# Side-chain substitutions in an antibody Fv against a carrier domain

The target is a carrier domain-containing protein from Amycolatopsis pithecellobii.

Target sequence: MVNQTKQISEADAIRSWLRQQISQHTDRSLDLLENDVPLSSYGMDSISAISLAVEIEERYGLELDTDTLWEYRTIDRLVQLLTTLTPA

Starting Fv: VH: EVQLVQSGAEVKKPGSSVKVSCKASGYNITINAMHWVRQAPGQSLEWIGYIHPRLGKIDYNQKFKNRATLTVDNPTNTAYMELSSLRSEDTAFYYCVNKRYSNYYWGQGTLVTVSS VL: DIQLTQSPSTLSASVGDRVTITCRASESPGEDIFSFDTWFQQKPGKAPKLLMYATSVLASGVPSRFSGSGSGTEFTLTISSLQPDDFATYYCQQSYGFRRSFGQGTKVEVK

Predicted structure:
Amino acid sequence: MVNQTKQISEADAIRSWLRQQISQHTDRSLDLLENDVPLSSYGMDSISAISLAVEIEERYGLELDTDTLWEYRTIDRLVQLLTTLTPA
Amino acid sequence: EVQLVQSGAEVKKPGSSVKVSCKASGYNITINAMHWVRQAPGQSLEWIGYIHPRLGKIDYNQKFKNRATLTVDNPTNTAYMELSSLRSEDTAFYYCVNKRYSNYYWGQGTLVTVSS
Amino acid sequence: DIQLTQSPSTLSASVGDRVTITCRASESPGEDIFSFDTWFQQKPGKAPKLLMYATSVLASGVPSRFSGSGSGTEFTLTISSLQPDDFATYYCQQSYGFRRSFGQGTKVEVK
């Protein structure tokens, strides 16, 4: 079955993927995730945060560190960061 | 393989300045923070500050804020720590440290001796 | 900034002993999922070596006799059965945001 890609911006694709990973790490439904809320507000701990960071690196072929992820600790901020760092 | 190689030992007089270099290989220092830490002989580790080129951020332990300057030279993949107004209590090993999640990369250390 | 106090400062022990080192922070680092409690091991003349991060996760190649626990203002490093290679100085570190604090160190020496 061919996945049908609608004309989704790269930012929308990144946001959707991040929300899915965060939903899994926090055990929260997607409807309860707000894009401008710090991830710690959903009960995510440091181990889960590292796991998320590694998933981002593998998915997008990036190198990150904890300081960068501290600075960009909401879904919207992470989308902003990843859009800037990801090759077109 | 990531390596941090620091400049050699230095002997300085009180009141002078020192600039320690930290050259990275196997890794681009502009994408992550470089921290600087010192350890006086037989003493504990002391955090000096950090520079994060990607984020455009620099900050220091308050103890060093007026004397330490951290910089990065992108073409040479080299970080620098400059400490001014040296005194005898600044005698220490100075380390550059790069951190990723489960990985820490320390330079070999640079002994700075401030003779009194 | 957060101050870290380790206890004890020096510990005399024999091979086979259970060793516990405590690190206590002057304040909680607050809400920050990217802040960590970290332990380093240092032997004379060497740079510190990462032992444990994120409170309880062993660094690569660290034996399972090392364990960690704790939260917020207090965290511990335990060596369940001390081995000759474990005589060293141990430092706790807490990272919070961009800043780092180190404990004063705990020297584990042969009894």
């Amino acid at each position: 079955m061919v996945n049908q890609t609608k004309q989704i911006s790269e930012a929308d694709a990144i946001r959707s993927w991040l929300r899915q990973q965060i939903s899994q790490h926090t055990d929260r439904s997607l409807d309860l995730l707000e894009n401008d809320v710090p991830l710690s507000s959903y009960g995510m701990d440091s181990i889960s945060a590292i796991s998320l960071a590694v998933e981002i690196e593998e998915r997008y072929g990036l190198e990150l560190d904890t300081d960068t992820l501290w600075e960009y600790r909401t879904i919207d901020r992470l989308v902003q960061l990843l859009t800037t760092l990801t090759p077109a | 393989e990531v390596q941090l190689v620091q400049s050699g030992a230095e002997v300085k007089k009180p009141g002078s300045s020192v600039k320690v270099s930290c050259k990275a290989s196997g890794y681009n220092i502009t994408i992550n923070a470089m921290h600087w830490v010192r350890q006086a002989p037989g003493q504990s580790l002391e955090w000096i500050g950090y520079i994060h080129p990607r984020l455009g951020k620099i900050d220091y332990n308050q103890k060093f804020k007026n004397r330490a300057t951290l910089t990065v030279d992108n073409p040479t993949n080299t970080a620098y720590m400059e400490l001014s107004s040296l005194r005898s209590e600044d005698t220490a090993f100075y380390y550059c440290v790069n951190k990723r999640y489960s990985n820490y990369y320390w330079g070999q250390g640079t002994l700075v001796t401030v003779s009194s | 900034d957060i101050q870290l106090t380790q206890s004890p400062s020096t510990l005399s022990a024999s091979v086979g002993d259970r060793v516990t080192i405590t690190c206590r922070a002057s304040e909680s680092p607050g809400e920050d999922i990217f802040s960590f409690d970290t332990w380093f091991q240092q032997k004379p003349g060497k740079a510190p070596k990462l032992l444990m991060y994120a409170t309880s996760v062993l660094a690569s190649g660290v034996p399972s006799r090392f364990s960690g626990s704790g939260s917020g203002t207090e965290f511990t490093l335990t060596i369940s059965s001390l081995q000759p290679d474990d005589f060293a100085t141990y430092y706790c570190q807490q990272s919070y945001g961009f800043r780092r604090s180190f404990g004063q160190g705990t020297k584990v020496e042969v009894k």

The site is largely helical. One stretch presents Ser46, Ile47, Ala49 and Ile50, while an acidic loop bearing Glu63 and Asp65 leads into a helix with Thr66, Asp67, Trp70 and Glu71.

Numbering runs sequentially along each chain. Binder residues are labelled heavy-chain or light-chain, and unlabelled residues belong to the target. None of these antibodies has been made or assayed, so structures and binding effects alike are predictions. Each step modifies the best design so far, called the reference.

## Step 1: Light-chain Arg100→Tyr

Light-chain Arg100, in CDR-L3, forms a salt bridge with the target's Asp67. Introduced into the binder, tyrosine improves the predicted affinity, and this variant becomes the reference.

The tyrosine has no stable partner at this stage, but CDR-L1 gains contacts with Pro38 and Trp70 while shedding others. The benefit may therefore be indirect.

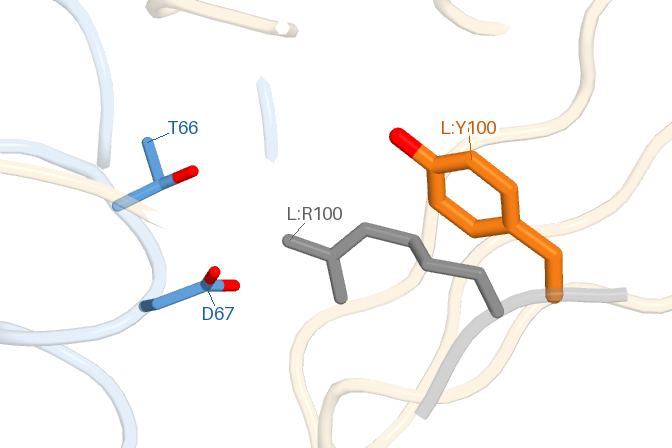
Light-chain Arg100→Tyr, with the old side chain gray, the new one orange, and target Thr66 and Asp67 blue. In every panel, a dashed line is a polar contact in that particular model; the text follows the consensus of the predictions, so the two can differ.

## Step 2: Light-chain Ala54→His

Light-chain Ala54, in CDR-L2, rests against Ile47. The computed effect of histidine on binding is a reduction, so alanine stays.

The larger, more polar ring only grazes Ser46 and Ile50. It probably fits less well than a methyl group beside this nonpolar helix face.

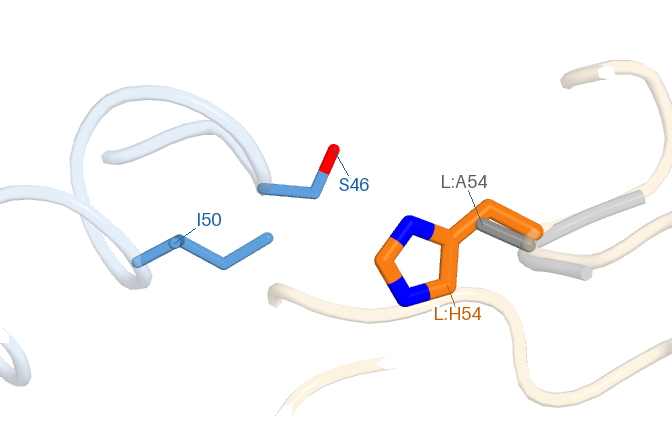
Light-chain Ala54→His near target Ser46 and Ile50, with the old binder laid onto the new pose.

## Step 3: Heavy-chain Tyr101→Leu + light-chain Phe34→Trp

Heavy-chain Tyr101, in CDR-H3, covers a broad patch including Ile50, Ala53 and Val54, and hydrogen-bonds to Glu57 and the Leu64 backbone. Light-chain Phe34, in CDR-L1, contacts Ser40, Met44, Ala49, Leu69 and Trp70. For the double variant, the modelled strength of binding grows, and both substitutions enter the reference.

Leucine keeps Ala53 and Val54 but forfeits the hydrogen bonds. Tryptophan reaches Ala53 and Thr66 and hydrogen-bonds to the Leu69 backbone. Its larger ring and NH donor could explain the gain, although neither substitution is tested alone.

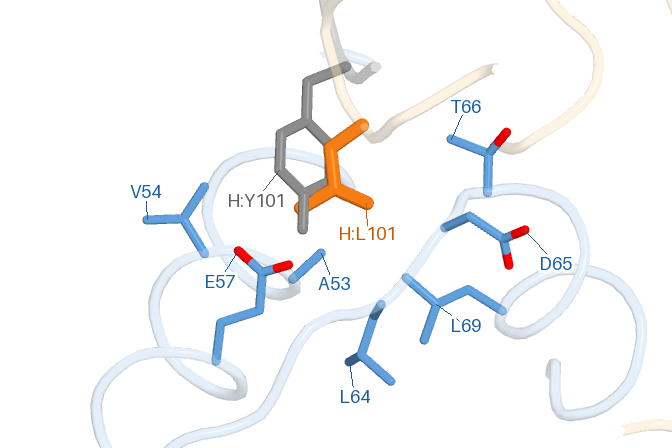
Heavy-chain Tyr101→Leu among target Ala53, Val54, Glu57 and Leu64.

## Step 4: Heavy-chain Leu101→Ser + light-chain Phe36→Trp

Heavy-chain Leu101 meets Ala53, Val54, Glu57 and Asp65, while light-chain Phe36, in CDR-L1, lies against Ser46, Ile50 and Thr66. Per the model, this pair probably lowers affinity by a large margin, and it is discarded.

Serine hydrogen-bonds to Glu57 and, backbone to backbone, to Leu64. Tryptophan keeps Ile50 and Thr66 but loses Ser46. Lost nonpolar packing, an ill-fitting indole or both may be responsible.

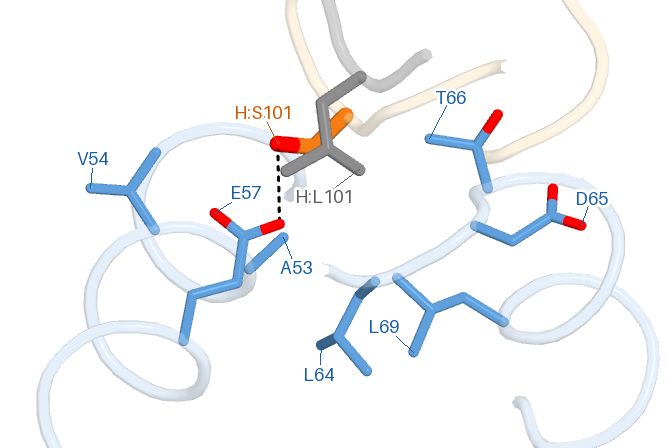
Heavy-chain Leu101→Ser beside target Ala53, Val54, Glu57 and Leu64.

## Step 5: Light-chain Tyr53→Ser

Light-chain Tyr53 is a framework residue that leans on Ile50. The serine variant's predicted grip is looser than before, and the reference stands.

Serine makes no lasting contact, presumably leaving the hydrophobic Ile50 less covered. Framework positions, too, can contribute to an interface.

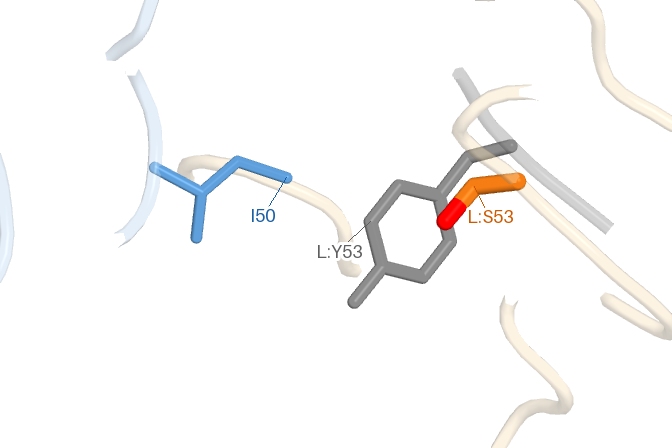
Light-chain Tyr53→Ser opposite target Ile50.

## Step 6: Heavy-chain Leu101→Trp + light-chain Gly97→Arg

Heavy-chain Leu101 occupies the patch around Ala53 and Val54, and light-chain Gly97, in CDR-L3, skims Asp67 and Trp70. In silico, these substitutions together should lower affinity, so neither is kept.

Tryptophan spreads to Leu64, Thr66 and Leu69 but leaves Val54, and arginine lies against Trp70. Heavy-chain Lys99 loses its hydrogen bond to Thr66. Added bulk at either position may disturb neighbouring interactions.

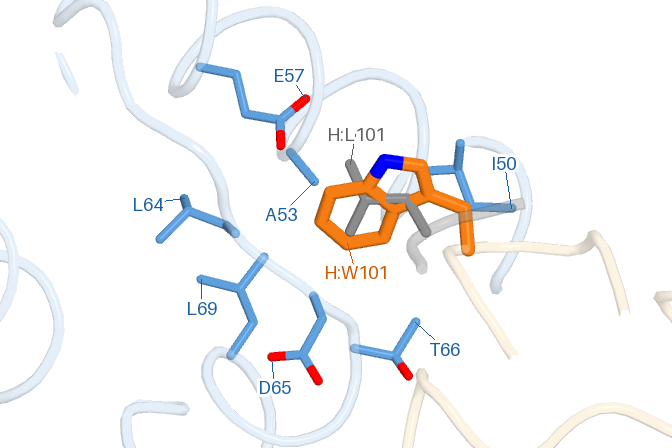
Heavy-chain Leu101→Trp among target Ala53, Glu57, Leu64, Thr66 and Leu69.

## Step 7: Light-chain Ile33→Gly

Light-chain Ile33, in CDR-L1, contacts Leu39, Ser40, Met44, Asp45 and Ala49, and its backbone hydrogen-bonds to Ser46. Placed here, glycine gives an improved computed affinity and is carried forward.

Its backbone bonds to Ser40 instead. The adjacent light-chain Trp34 takes over Leu39 and Ser40 and hydrogen-bonds to the Met44 backbone. Removing one side chain apparently lets its neighbour settle into the vacated space.

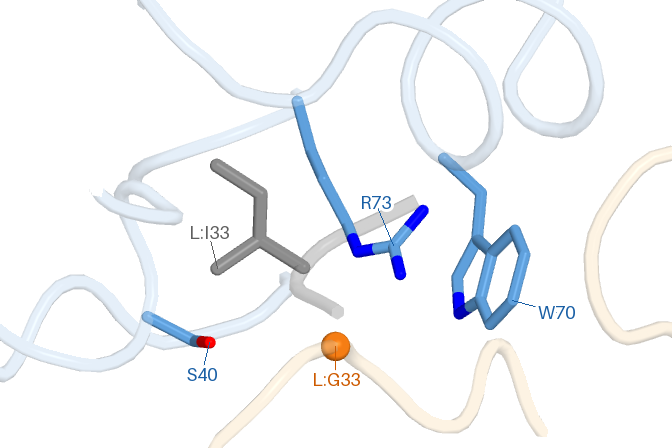
Light-chain Ile33→Gly near target Ser40, Trp70 and Arg73, with the old binder laid onto the new pose.

## Step 8: Light-chain Phe36→Lys

Light-chain Phe36 now touches Ser46, Ile50, Thr66 and Trp70. Judged against the reference, the predicted effect of lysine is a reduction in binding, and phenylalanine remains.

Lysine holds none of these contacts steadily. A flexible, charged chain is probably a poor replacement for a flat ring on this partly hydrophobic surface.

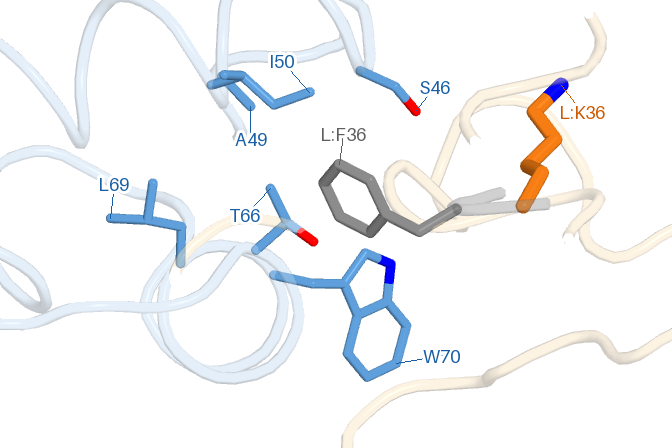
Light-chain Phe36→Lys facing target Ser46, Ile50, Thr66 and Trp70.

## Step 9: Heavy-chain Lys57→Arg

Heavy-chain Lys57, in CDR-H2, lies against Tyr72 and near the similarly charged Arg77. For the arginine variant, the expected strength of binding persists, and the reference is unchanged.

Arginine forms a salt bridge with Glu71 and a hydrogen bond to Tyr72, but remains close to Arg77. The new bonds may do little more than repay the cost of displacing water.

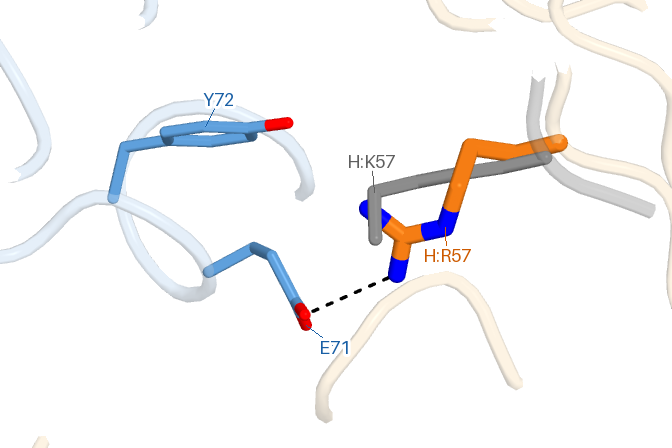
Heavy-chain Lys57→Arg beside target Glu71 and Tyr72.

## Step 10: Light-chain Glu31→Asp + Trp34→Phe

The backbone of light-chain Glu31, in CDR-L1, bonds to Ser40 and Ser41. Light-chain Trp34 nestles among residues including Leu39, Met44, Ala49, Leu69 and Trp70. Per the model, the pair probably does not alter affinity, and it is not adopted.

Aspartate has no steady partner, and phenylalanine covers less surface, though it preserves a backbone bond to Trp70. The contacts do not explain why these losses cost so little.

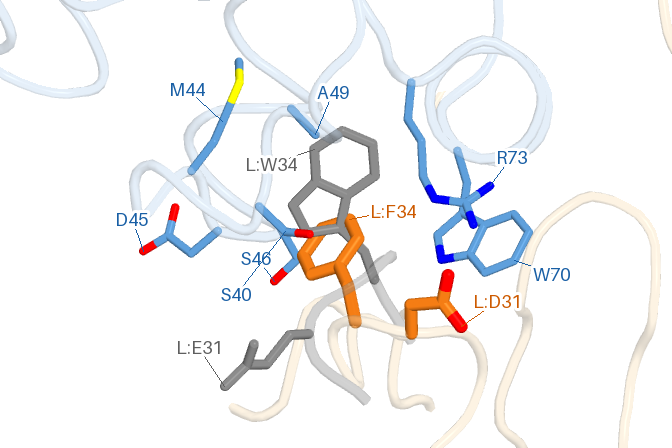
Light-chain Glu31→Asp + Trp34→Phe near target Ser40, Met44, Ser46 and Trp70.

## Step 11: Heavy-chain Asn32→Trp + light-chain Ser56→Val

Heavy-chain Asn32, in CDR-H1, hydrogen-bonds to the Glu63 backbone, and light-chain Ser56, in CDR-L2, brushes Ile47. The variant's modelled grip is no tighter or looser than before, so the reference stays.

Tryptophan lies along Glu63, Leu64 and Asp65, while valine still scarcely reaches Ile47. The added packing may simply offset the lost hydrogen bond.

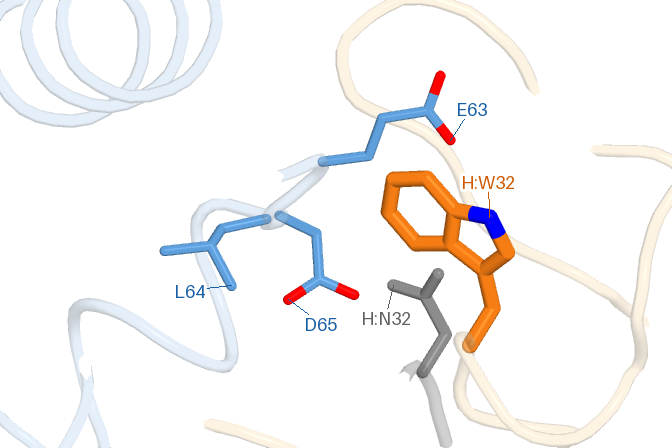
Heavy-chain Asn32→Trp alongside target Glu63, Leu64 and Asp65.

## Step 12: Light-chain Gly33→Glu

Light-chain Gly33 bonds to Ser40 through its backbone. In silico, glutamate should not alter affinity, and glycine is retained.

A salt bridge to Arg73 replaces the Ser40 bond. Glycine is thus not essential, and what matters may be leaving room for light-chain Trp34.

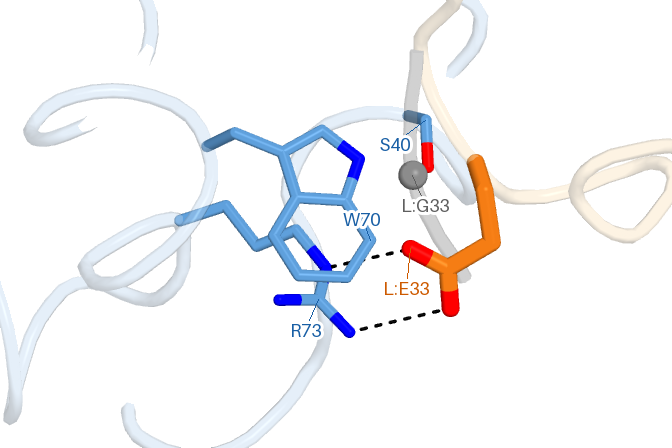
Light-chain Gly33→Glu near target Ser40, Trp70 and Arg73.

## Step 13: Light-chain Gly33→Tyr + Gly97→Tyr

Light-chain Gly33 has its bond to Ser40, and light-chain Gly97 makes glancing contact with Asp67, Trp70 and Glu71. With both tyrosines introduced, predicted affinity is conserved, and the reference keeps its glycines.

Both rings meet Trp70, and light-chain Tyr97 also hydrogen-bonds to it. However, light-chain Phe36 loses Trp70, which suggests that contacts are partly being traded.

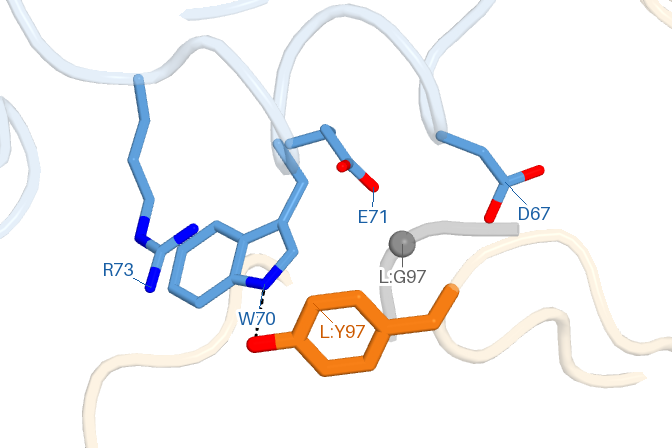
Light-chain Gly97→Tyr beside target Asp67, Trp70, Glu71 and Arg73.

## Step 14: Light-chain Ser56→Gln + Tyr96→Asp

Light-chain Ser56 sits at the edge of Ile47, and light-chain Tyr96, in CDR-L3, rests on Trp70. The pair's computed effect on binding is neutral, and neither is carried forward.

Neither new residue engages the target steadily, and light-chain Trp34 loses Ser46. Nothing in these contacts reveals a compensating gain.

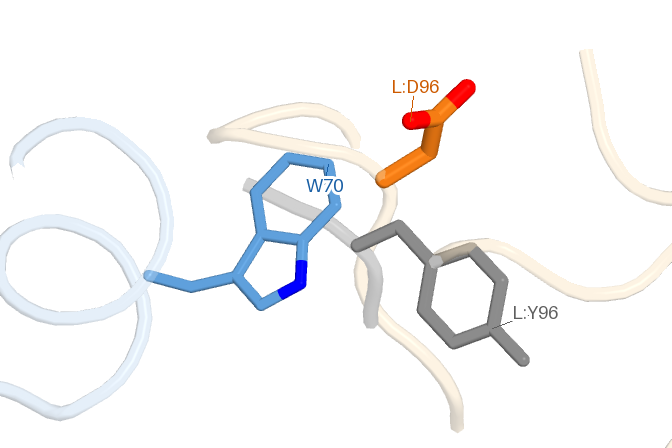
Light-chain Tyr96→Asp near target Trp70.

## Step 15: Light-chain Tyr96→Asp

Here light-chain Tyr96, the partner of Trp70, is replaced on its own. For this variant, the predicted strength of binding shrinks, and the reference holds.

Aspartate hardly reaches Trp70, and a short, charged group plausibly suits the indole poorly. The glutamine in step 14 may have masked this cost, by a route that is unclear.

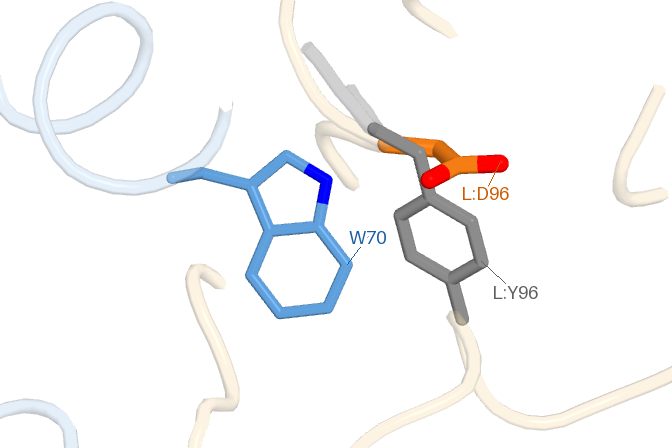
Light-chain Tyr96→Asp opposite target Trp70.

## Step 16: Heavy-chain Leu55→Ile + light-chain Tyr96→Gln

Heavy-chain Leu55, in CDR-H2, contacts Tyr72, Leu81, Thr84 and Leu85, while light-chain Tyr96 still rests on Trp70. Per the model, the pair probably boosts affinity, and the variant becomes the reference.

Isoleucine only grazes Tyr72 and Leu81. Glutamine, neutral and longer than aspartate, maintains contact with Trp70. Heavy-chain Ile31, Asn32 and Arg54 make new contacts with Glu63, so a small repositioning may underlie the gain. Neither substitution can be credited separately.

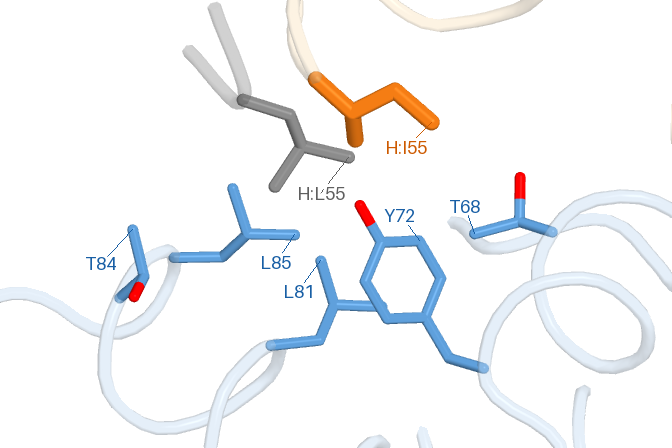
Heavy-chain Leu55→Ile among target Thr68, Tyr72, Leu81, Thr84 and Leu85.

## The resulting design

The best design combines heavy-chain Leu55→Ile + Tyr101→Leu with light-chain Ile33→Gly + Phe34→Trp + Tyr96→Gln + Arg100→Tyr. It is predicted to bind far better than the starting Fv, and its interface is modelled with confidence.

Final Fv: VH: EVQLVQSGAEVKKPGSSVKVSCKASGYNITINAMHWVRQAPGQSLEWIGYIHPRIGKIDYNQKFKNRATLTVDNPTNTAYMELSSLRSEDTAFYYCVNKRLSNYYWGQGTLVTVSS VL: DIQLTQSPSTLSASVGDRVTITCRASESPGEDGWSFDTWFQQKPGKAPKLLMYATSVLASGVPSRFSGSGSGTEFTLTISSLQPDDFATYYCQQSQGFRYSFGQGTKVEVK

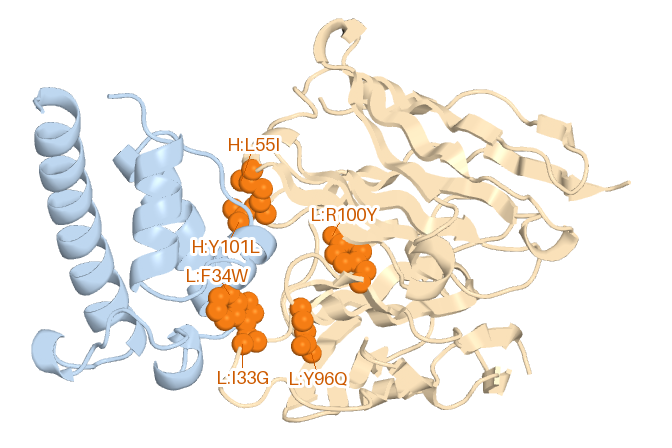
The whole final complex, with the target pale blue, the binder pale orange and side chains that differ from the start as orange spheres.

## What this target wants from a binder

The predictions favor aromatic cover for the surface between Ile50 and Trp70. Light-chain Phe36 and Tyr53 both cover Ile50, and light-chain Trp34 lies among Ala49, Leu69 and Trp70, although phenylalanine serves comparably in one paired variant. Next door, at light-chain position 33, glycine is preferred to isoleucine and glutamate is tolerated. Paired substitutions more tentatively support leucine at heavy-chain position 101 and a neutral residue long enough to reach Trp70 at light-chain position 96.

Polar partners meet the acidic residues in the final model. Heavy-chain Asn32, Arg54 and Arg100 engage Glu63, while heavy-chain Lys99 and light-chain Ser95 and Tyr100 engage Asp67.

In the light chain, the predictions disfavor lysine at position 36, serine at 53, histidine at 54 and a lone change to aspartate at 96. Serine and tryptophan at heavy-chain position 101 also fare poorly, though only tested in pairs. Added salt bridges to Glu71 or Arg73 bring no expected gain in affinity, so preserving the nonpolar packing appears to matter more than adding charge pairs around it.